# A helical minibinder at a tryptophan-centred site

A tryptophan on a strand of the target, a Single Cache domain-containing protein from Burkholderiales, marks this site. Around it lie prolines, leucines, a methionine and several positively charged side chains.

Target sequence: MLIKKRLFLGLLLALVTSAGFAQERGTKEEAMSMMAEAIKHTKQVGLTKALDDFTNDKANWVSKDLYVSAIDSKGNSLAHGFNPKQVGRNLWELKDPNGVLLVQDLVKTGSEKGEGWVSYQWPDPLTKKMADKSSLVRRVPGADAFLIIGIYR

Starting binder sequence: LSDKELMELQKILKPIYQVAKYIQDENENAEKGGKKSKFILSDETEEILDEIKKIYYNFMKQFQ

The predicted pose of the binder on its target:
């Protein structure tokens, strides 16, 4: 009886661990869902608190390889869920390997469409190579802030 | 380095990366088509191209 319970618990833990390792990538649908939650959270707690949460509350705002970052209309980093040291950097002039001005494209898409997808080449920490990344950008209503959640293809 | 200095360094590194990527992509595309490689590369030259791409990845990683 006791041995069967320990084998069941060990099997359950192994299943959870294996499932976690097998799903390292967030999906497009998961990014869209996280964006909706991020905008709702921003409305509920205010921009300053929400930006702090996106940067520092990894338990609630990091899932698989998904995280929330934020920039202003000048390209200043306001929040960064992967690397908090990025906050305050300005990468306005940064180009991807194809010459894409990704920060400028994110601001343009968020400003003109309110929400949209921007594609560029970016370092992929899973493969350790430059890879295709698509980022969902959404303007925060009534603020100079754009929330960003990216996926790798 | 400052962010401005990193942008200037990128102007040097990007074309070097692009050449390494181009050479390897053209050979890969030829192999997929059942053709001989477009560029004849020694093992040592392949390692150098791989290292160039790795250096560029590590340079860009700092902006993540």
């Amino acid at each position: 009886m006791l041995i069967k319970k320990r084998l069941f618990l060990g099997l359950l833990l192994a299943l959870v661990t294996s499932a976690g390792f097998a799903q390292e990538r967030g999906t497009k649908e998961e990014a869209m869902s996280m964006m909706a939650e991020a905008i709702k959270h921003t409305k509920q707690v205010g921009l300053t608190k929400a930006l702090d949460d996106f940067t520092n509350d990894k338990a609630n705002w990091v899932s698989k390889d998904l995280y929330v970052s934020a920039i202003d209309s000048k390209g200043n980093s306001l929040a960064h869920g992967f690397n908090p040291k990025q906050v305050g950097r300005n990468l306005w002039e940064l180009k991807d390997p194809n010459g894409v001005l990704l920060v400028q494209d994110l601001v343009k898409t968020g400003s003109e469409k309110g929400e949209g997808w921007v594609s560029y080449q970016w370092p992929d920490p899973l493969t350790k190579k430059m890879a295709d990344k698509s980022s969902l950008v959404r303007r925060v209503p009534g603020a100079d802030a754009f929330l960003i959640i990216g996926i790798y293809r | 380095l400052s962010d401005k200095e990193l942008m200037e360094l990128q102007k040097i590194l990007k074309p070097i990366y692009q050449v390494a990527k181009y050479i390897q992509d053209e050979n890969e595309n030829a192999e997929k088509g059942g053709k001989k490689s477009k560029f004849i590369l020694s093992d040592e030259t392949e390692e150098i191209l791989d290292e160039i791409k790795k250096i560029y990845y590590n340079f860009m990683k700092q902006f993540q």

All structures and binding outcomes here are computer predictions, and none has been measured.

The binder's first helix follows the target loop from Arg89 to Pro97. Its second helix and terminal Gln64 cover target Trp122, Pro123 and Met130. Every edit is to the binder, and residues numbered above 64 belong to the target. Each variant is built from and compared with the current lead, initially the starting design.

## The face over target Pro97, Trp122 and Met130

What do p.Asp3Glu, p.Gln10His and p.Tyr56Lys do together?

They bring a large predicted loss, with no reliable placement of the binder. In the current lead, Asp3 forms a salt bridge with target Arg89, Gln10 hydrogen-bonds to the Lys95 backbone, and Tyr56 rests on Pro97 and Met130. Lysine may suit that nonpolar patch poorly, but no edit is isolated.

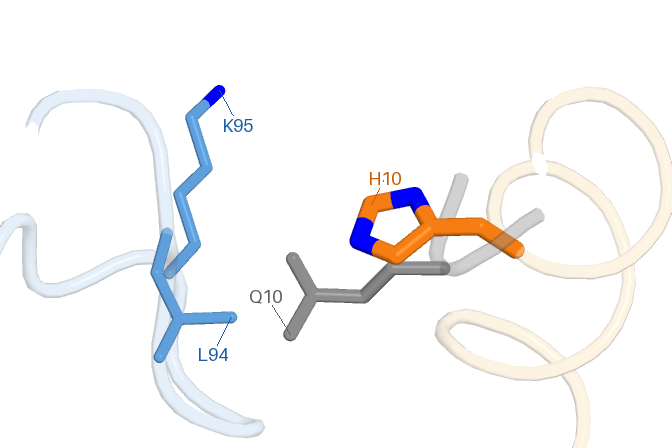
Edit p.Gln10His overlaid on the earlier pose near target Leu94 and Lys95, with the old side chain gray, the new one orange and target residues blue. Each close-up shows one of several predicted models, with close polar atoms joined by dashes; the description keeps to bonds found in a majority of the models.

How do p.Tyr57Val and p.Met60Val fare in the second helix?

This variant ranks far worse, and its position on the target is uncertain. Binder Tyr57 normally spans target Pro123, Asp124, Lys128 and Lys129, while Met60 nestles among Leu94, Trp122, Pro123 and Met130. Valine is short and a poor helix former, so it probably cannot fill these spaces.

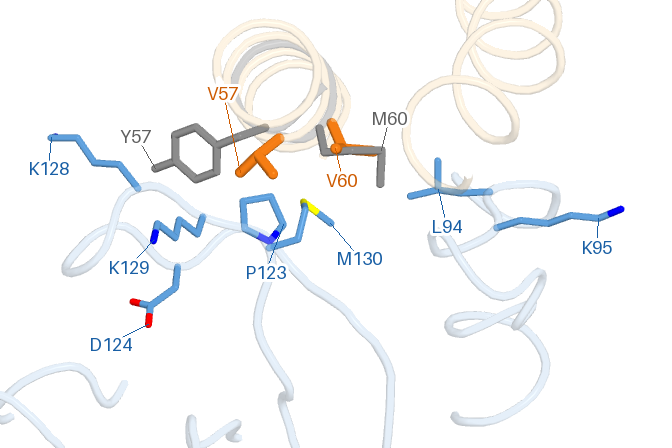
Edits p.Tyr57Val and p.Met60Val on the earlier pose, with target Leu94, Pro123, Lys129 and Met130.

What happens to the paired tyrosines with p.Tyr56Glu and p.Tyr57His?

Predicted binding is sharply reduced, and no dependable complex emerges. Glutamate would put a charge against target Pro97 and Met130, while histidine offers a smaller ring to the surface around Pro123 and Lys129. Either could be responsible.

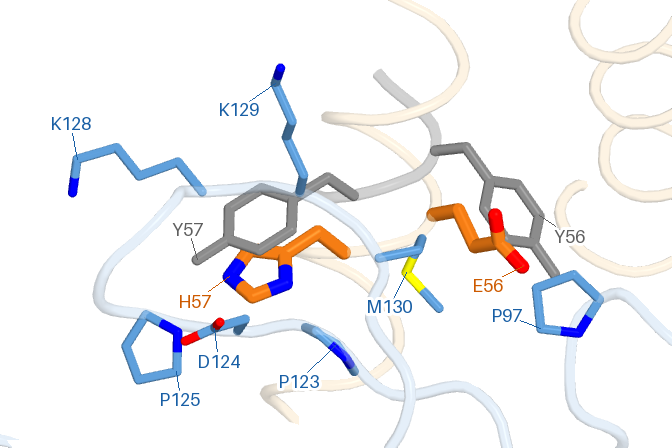
Edits p.Tyr56Glu and p.Tyr57His on the earlier pose, beside target Pro97, Pro123, Lys129 and Met130.

What follows from p.Asp3Thr with p.Met60Glu?

The variant is expected to be a much weaker binder, and its contacts cannot be assigned. Threonine lacks the charge that pairs with target Arg89. Glutamate would enter the nonpolar hollow beside target Trp122, where burying a charge is likely costly.

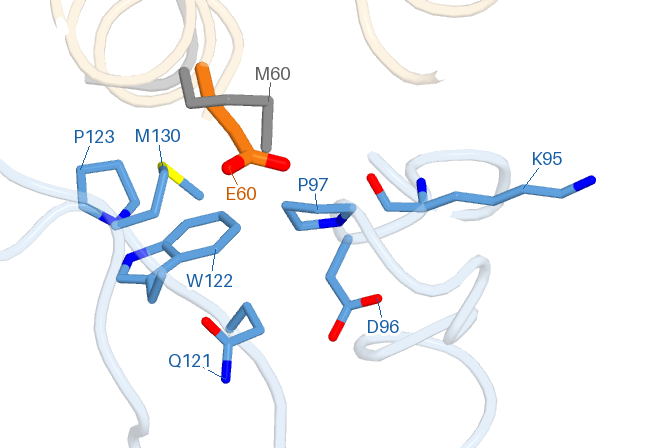
Edit p.Met60Glu superimposed on the earlier pose, among target Pro97, Trp122, Pro123 and Met130.

How does the site respond to p.Met60Leu and p.Phe63Val?

The pair is predicted to weaken binding greatly, leaving no trustworthy pose. In the current lead, Phe63 lies against target Arg89 and Leu91 and shares Leu94 and Trp122 with binder Met60. Both replacements are nonpolar, which suggests that size and shape matter as well as hydrophobicity.

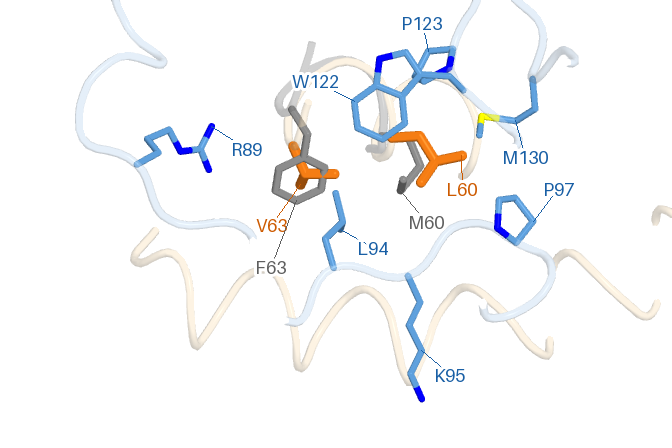
Edits p.Met60Leu and p.Phe63Val on the earlier pose, with target Arg89, Leu94, Trp122 and Met130.

What about p.Gln18Ser, p.Tyr57Ile and p.Phe63Tyr?

They rank far worse, without a settled binding geometry. Serine may be too short to keep the hydrogen bond from binder Gln18 to the target Pro97 backbone. Isoleucine removes a broad ring, and tyrosine adds a hydroxyl near target Leu91 and Leu94. Their effects cannot be separated.

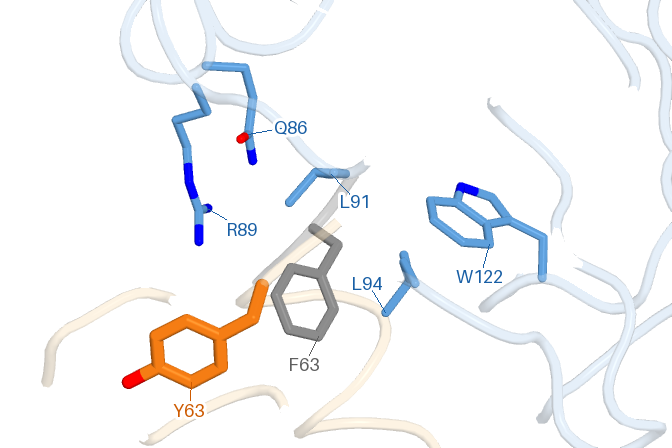
Edit p.Phe63Tyr on the earlier pose, near target Arg89, Leu91, Leu94 and Trp122.

## Along the target loop from Arg89 to Asn98

What does p.Gln18Arg do alone?

It is predicted to strengthen binding greatly, and this variant becomes the current lead. From the first helix, arginine keeps glutamine's hydrogen bond to the target Pro97 backbone and adds another to Asn98. The longer side chain probably fits this loop better, though the gain need not come from the new bond itself.

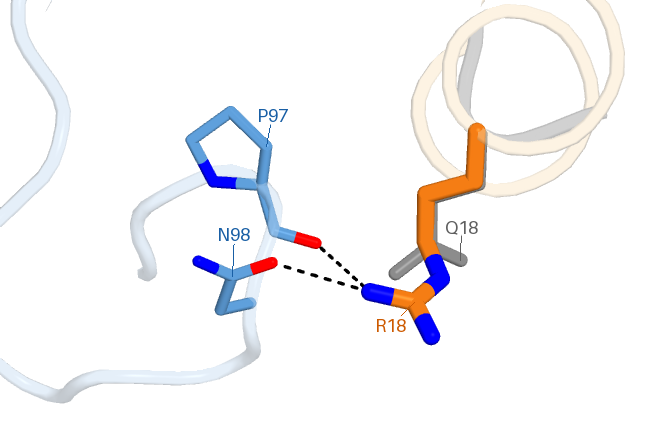
Edit p.Gln18Arg beside target Pro97 and Asn98.

With Arg18 in place, how do p.Leu6Ile and p.Tyr56Phe fare?

The result is a large predicted loss, with no reliable pose. Binder Leu6 only grazes target Arg89, and phenylalanine retains the ring that meets Pro97 and Met130, so the old contacts do not explain the drop. The missing hydroxyl or isoleucine's lower helix preference could contribute.

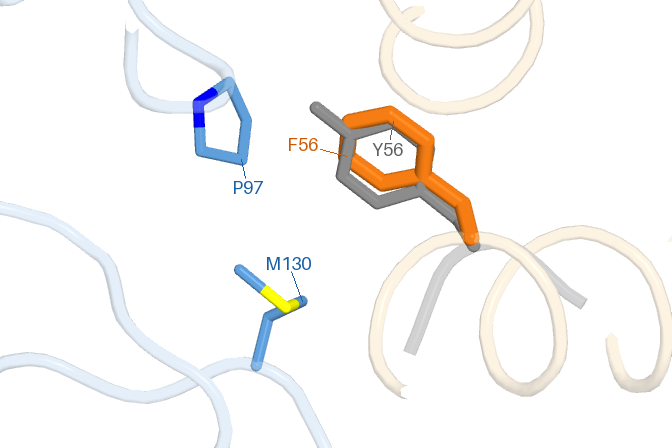
Edit p.Tyr56Phe overlaid on the earlier pose, with target Pro97 and Met130.

What comes of p.Gln10Asn, p.Tyr17Leu and p.Arg18Leu in the first helix?

This variant is expected to be a far weaker binder, and it cannot be placed with confidence. In the current lead, Gln10 reaches the target Lys95 backbone, Tyr17 covers Pro97 and Met130, and Arg18 bonds to Pro97 and Asn98. Each replacement is shorter, so together they may lose hold of the loop.

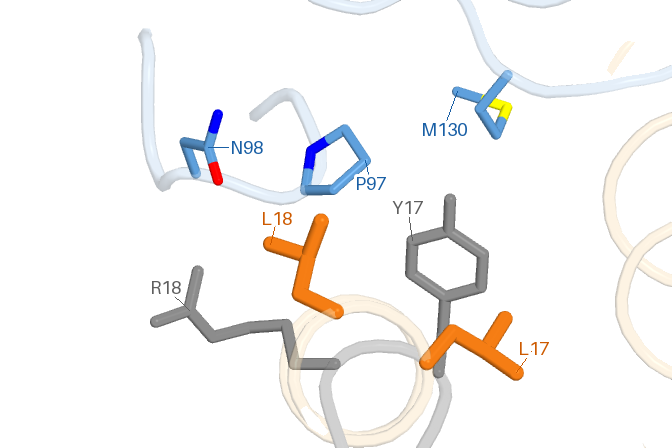
Edits p.Tyr17Leu and p.Arg18Leu on the earlier pose, near target Pro97, Asn98 and Met130.

## Around target Phe82, Pro123 and Lys95

What is the effect of p.Leu6Met with p.Lys61Met?

Predicted binding is improved, and both edits pass into the current lead. Binder Lys61 only brushes target Pro123, whereas Met61 settles against Phe82, Pro123 and Pro125. Binder Gln64 also gains a hydrogen bond to Trp122, although Phe63 loses contact with Arg89. Met6 makes no lasting contact, so the nonpolar packing at position 61 is the likelier cause, though it is not tested alone.

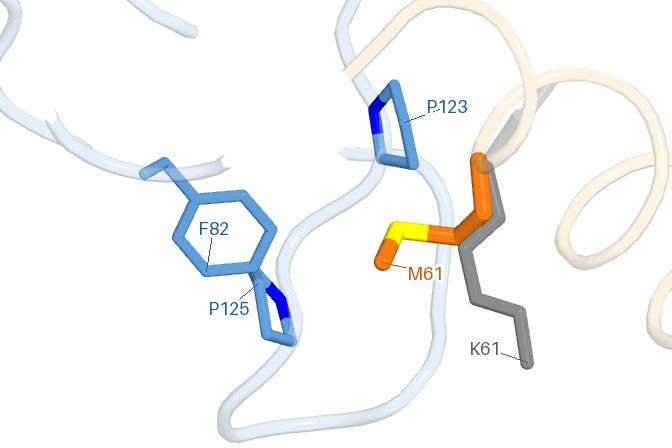
Edit p.Lys61Met with target Phe82, Pro123 and Pro125.

Where do p.Lys14Gln, p.Arg18Ile and p.Tyr57Asn leave the design?

It ranks worse. Binder Gln14 stays against target Pro97 and adds hydrogen bonds to the Lys95 and Asp96 backbones, while Ile18 trades a hydrogen bond for packing on Pro97. Asn57 keeps Lys129 and bonds to the Met130 backbone but gives up Pro123, Asp124 and Lys128. Binder Tyr56, Met61 and Gln64 also lose some packing. These losses plausibly outweigh the new bonds and the contacts gained by Asp3 and Phe63.

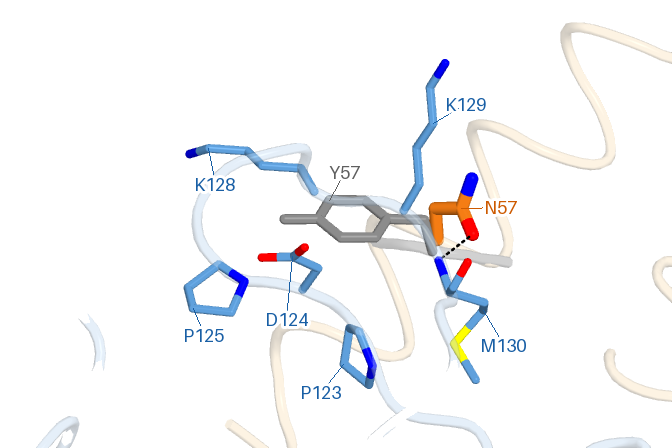
Edit p.Tyr57Asn among target Pro123, Asp124, Lys128, Lys129 and Met130.

What does the charge reversal p.Lys11Asp do?

Predicted binding is essentially unchanged, and the current lead stays. Binder Lys11 has no persistent partner, and aspartate only skims target Lys95, against which Gln10 now also rests. The opposite charges seem too loosely paired to matter here.

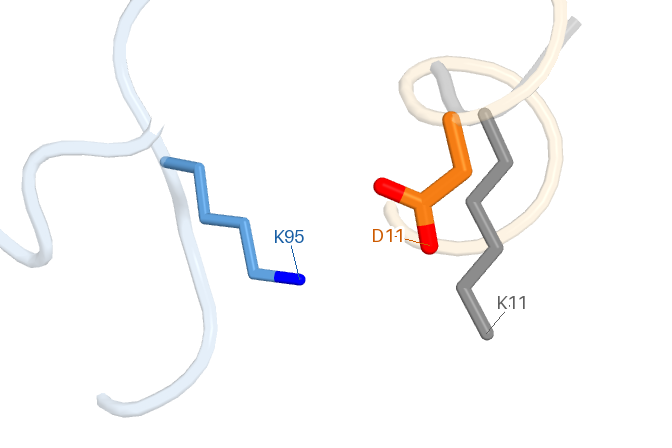
Edit p.Lys11Asp near target Lys95.

How do p.Tyr17Leu, p.Met60Leu and p.Gln64His fare?

They are predicted to weaken binding severely, and no credible pose remains. The leucines replace side chains that both meet target Met130. In the current lead, Gln64 tucks against target Phe82 and hydrogen-bonds to Trp122, Tyr152 and the Pro123 backbone. A rigid histidine ring may not reproduce that network, but any of the edits could contribute.

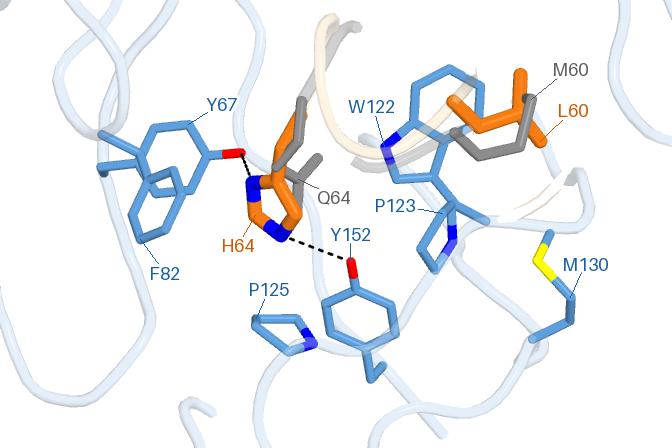
Edits p.Gln64His and p.Met60Leu on the earlier pose, with target Phe82, Trp122, Met130 and Tyr152.

## The first helix and the binder's far end

What happens when p.Lys11Asp joins p.Lys14Ile and p.Lys54Gln?

There is a predicted gain, and all three enter the current lead. Binder Asp11 now forms a salt bridge with target Lys95, Ile14 takes over lysine's place against Pro97, and Gln54 lightly meets Lys128, where Lys54 had no steady partner. Binder Gln10 engages target Glu93, Leu94 and Lys95 more closely, while Met7 leaves Leu91.

Since p.Lys11Asp alone makes little difference, at least one companion edit seems necessary. Isoleucine may seat the helix better, or removing lysines may ease repulsion from this lysine-rich surface.

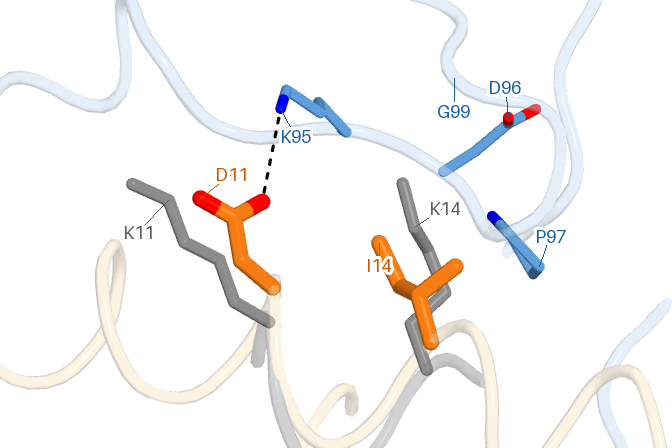
Edits p.Lys14Ile and p.Lys11Asp along target Lys95, Asp96, Pro97 and Gly99.

What do p.Asp11Glu, p.Gln54Met and p.Gln64Lys change?

The variant ranks about the same and is not carried forward. Binder Glu11 preserves the salt bridge to target Lys95, and Met54 still only grazes Lys128. Lys64 keeps the packing on Phe82 and Trp122 and the hydrogen bonds to Tyr67 and Tyr152. It loses other hydrogen bonds and approaches the like charge of Lys133, perhaps offset by new packing on Pro123 and Pro125.

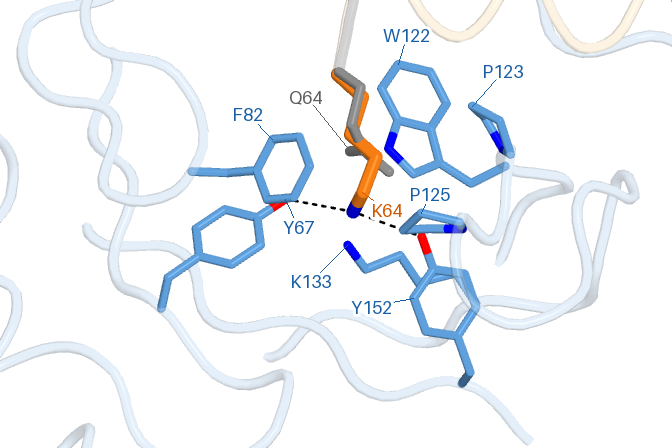
Edit p.Gln64Lys among target Tyr67, Phe82, Trp122, Lys133 and Tyr152.

How does p.Arg18Met compare?

Predicted binding is about level, so the current lead keeps arginine. Methionine gives up the hydrogen bonds to target Asn98 and the Pro97 backbone and lies against Pro97 instead. A long nonpolar side chain can apparently compensate for those bonds.

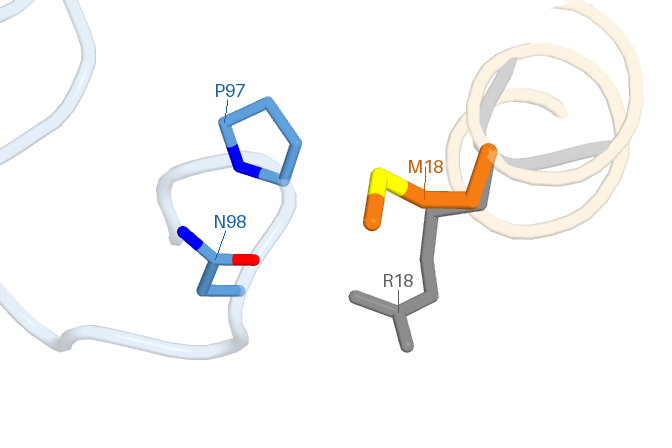
Edit p.Arg18Met next to target Pro97 and Asn98.

## The whole interface

The best design carries p.Leu6Met, p.Lys11Asp, p.Lys14Ile, p.Gln18Arg, p.Lys54Gln and p.Lys61Met. It is expected to be a much stronger binder than the start, and its interface is modelled with confidence.

Final binder sequence: LSDKEMMELQDILIPIYRVAKYIQDENENAEKGGKKSKFILSDETEEILDEIKQIYYNFMMQFQ

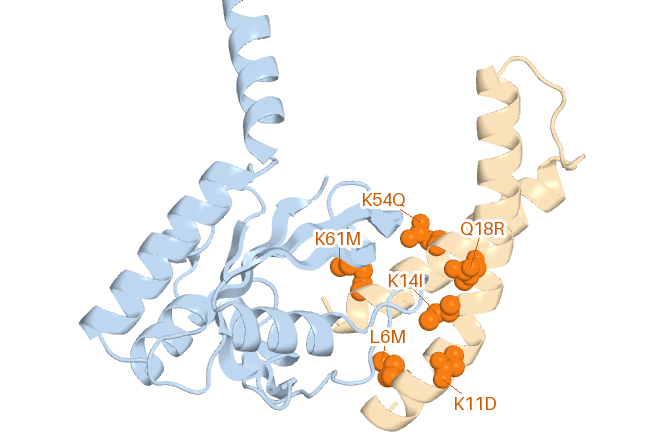
The final complex, with the target pale blue, the binder pale orange and side chains that differ from the start as orange spheres.

What does this target want from a binder?

The predictions favor large, closely fitted side chains over target Leu94, Pro97, Trp122, Pro123 and Met130. The binder supplies tyrosines at 17, 56 and 57, methionine at 60 and phenylalanine at 63. Methionine at 61 appears to extend this surface to target Phe82.

Along the target loop, the clearest predicted gain comes at binder position 18, where arginine far outranks glutamine and the similarly flexible methionine does about as well as arginine. An acid at 11 facing target Lys95 is favored in combination with isoleucine at 14 and an uncharged residue at 54. Binder Asp3 and Gln10 retain their polar contacts, and either glutamine or lysine at 64 reaches target Tyr67 and Tyr152.

The predictions argue against shrinking, branching or charging the aromatic and methionine core. Every variant that alters position 17, 56, 57, 60 or 63 ranks worse, even with conservative replacements, although those edits always come in groups and their individual costs remain unknown.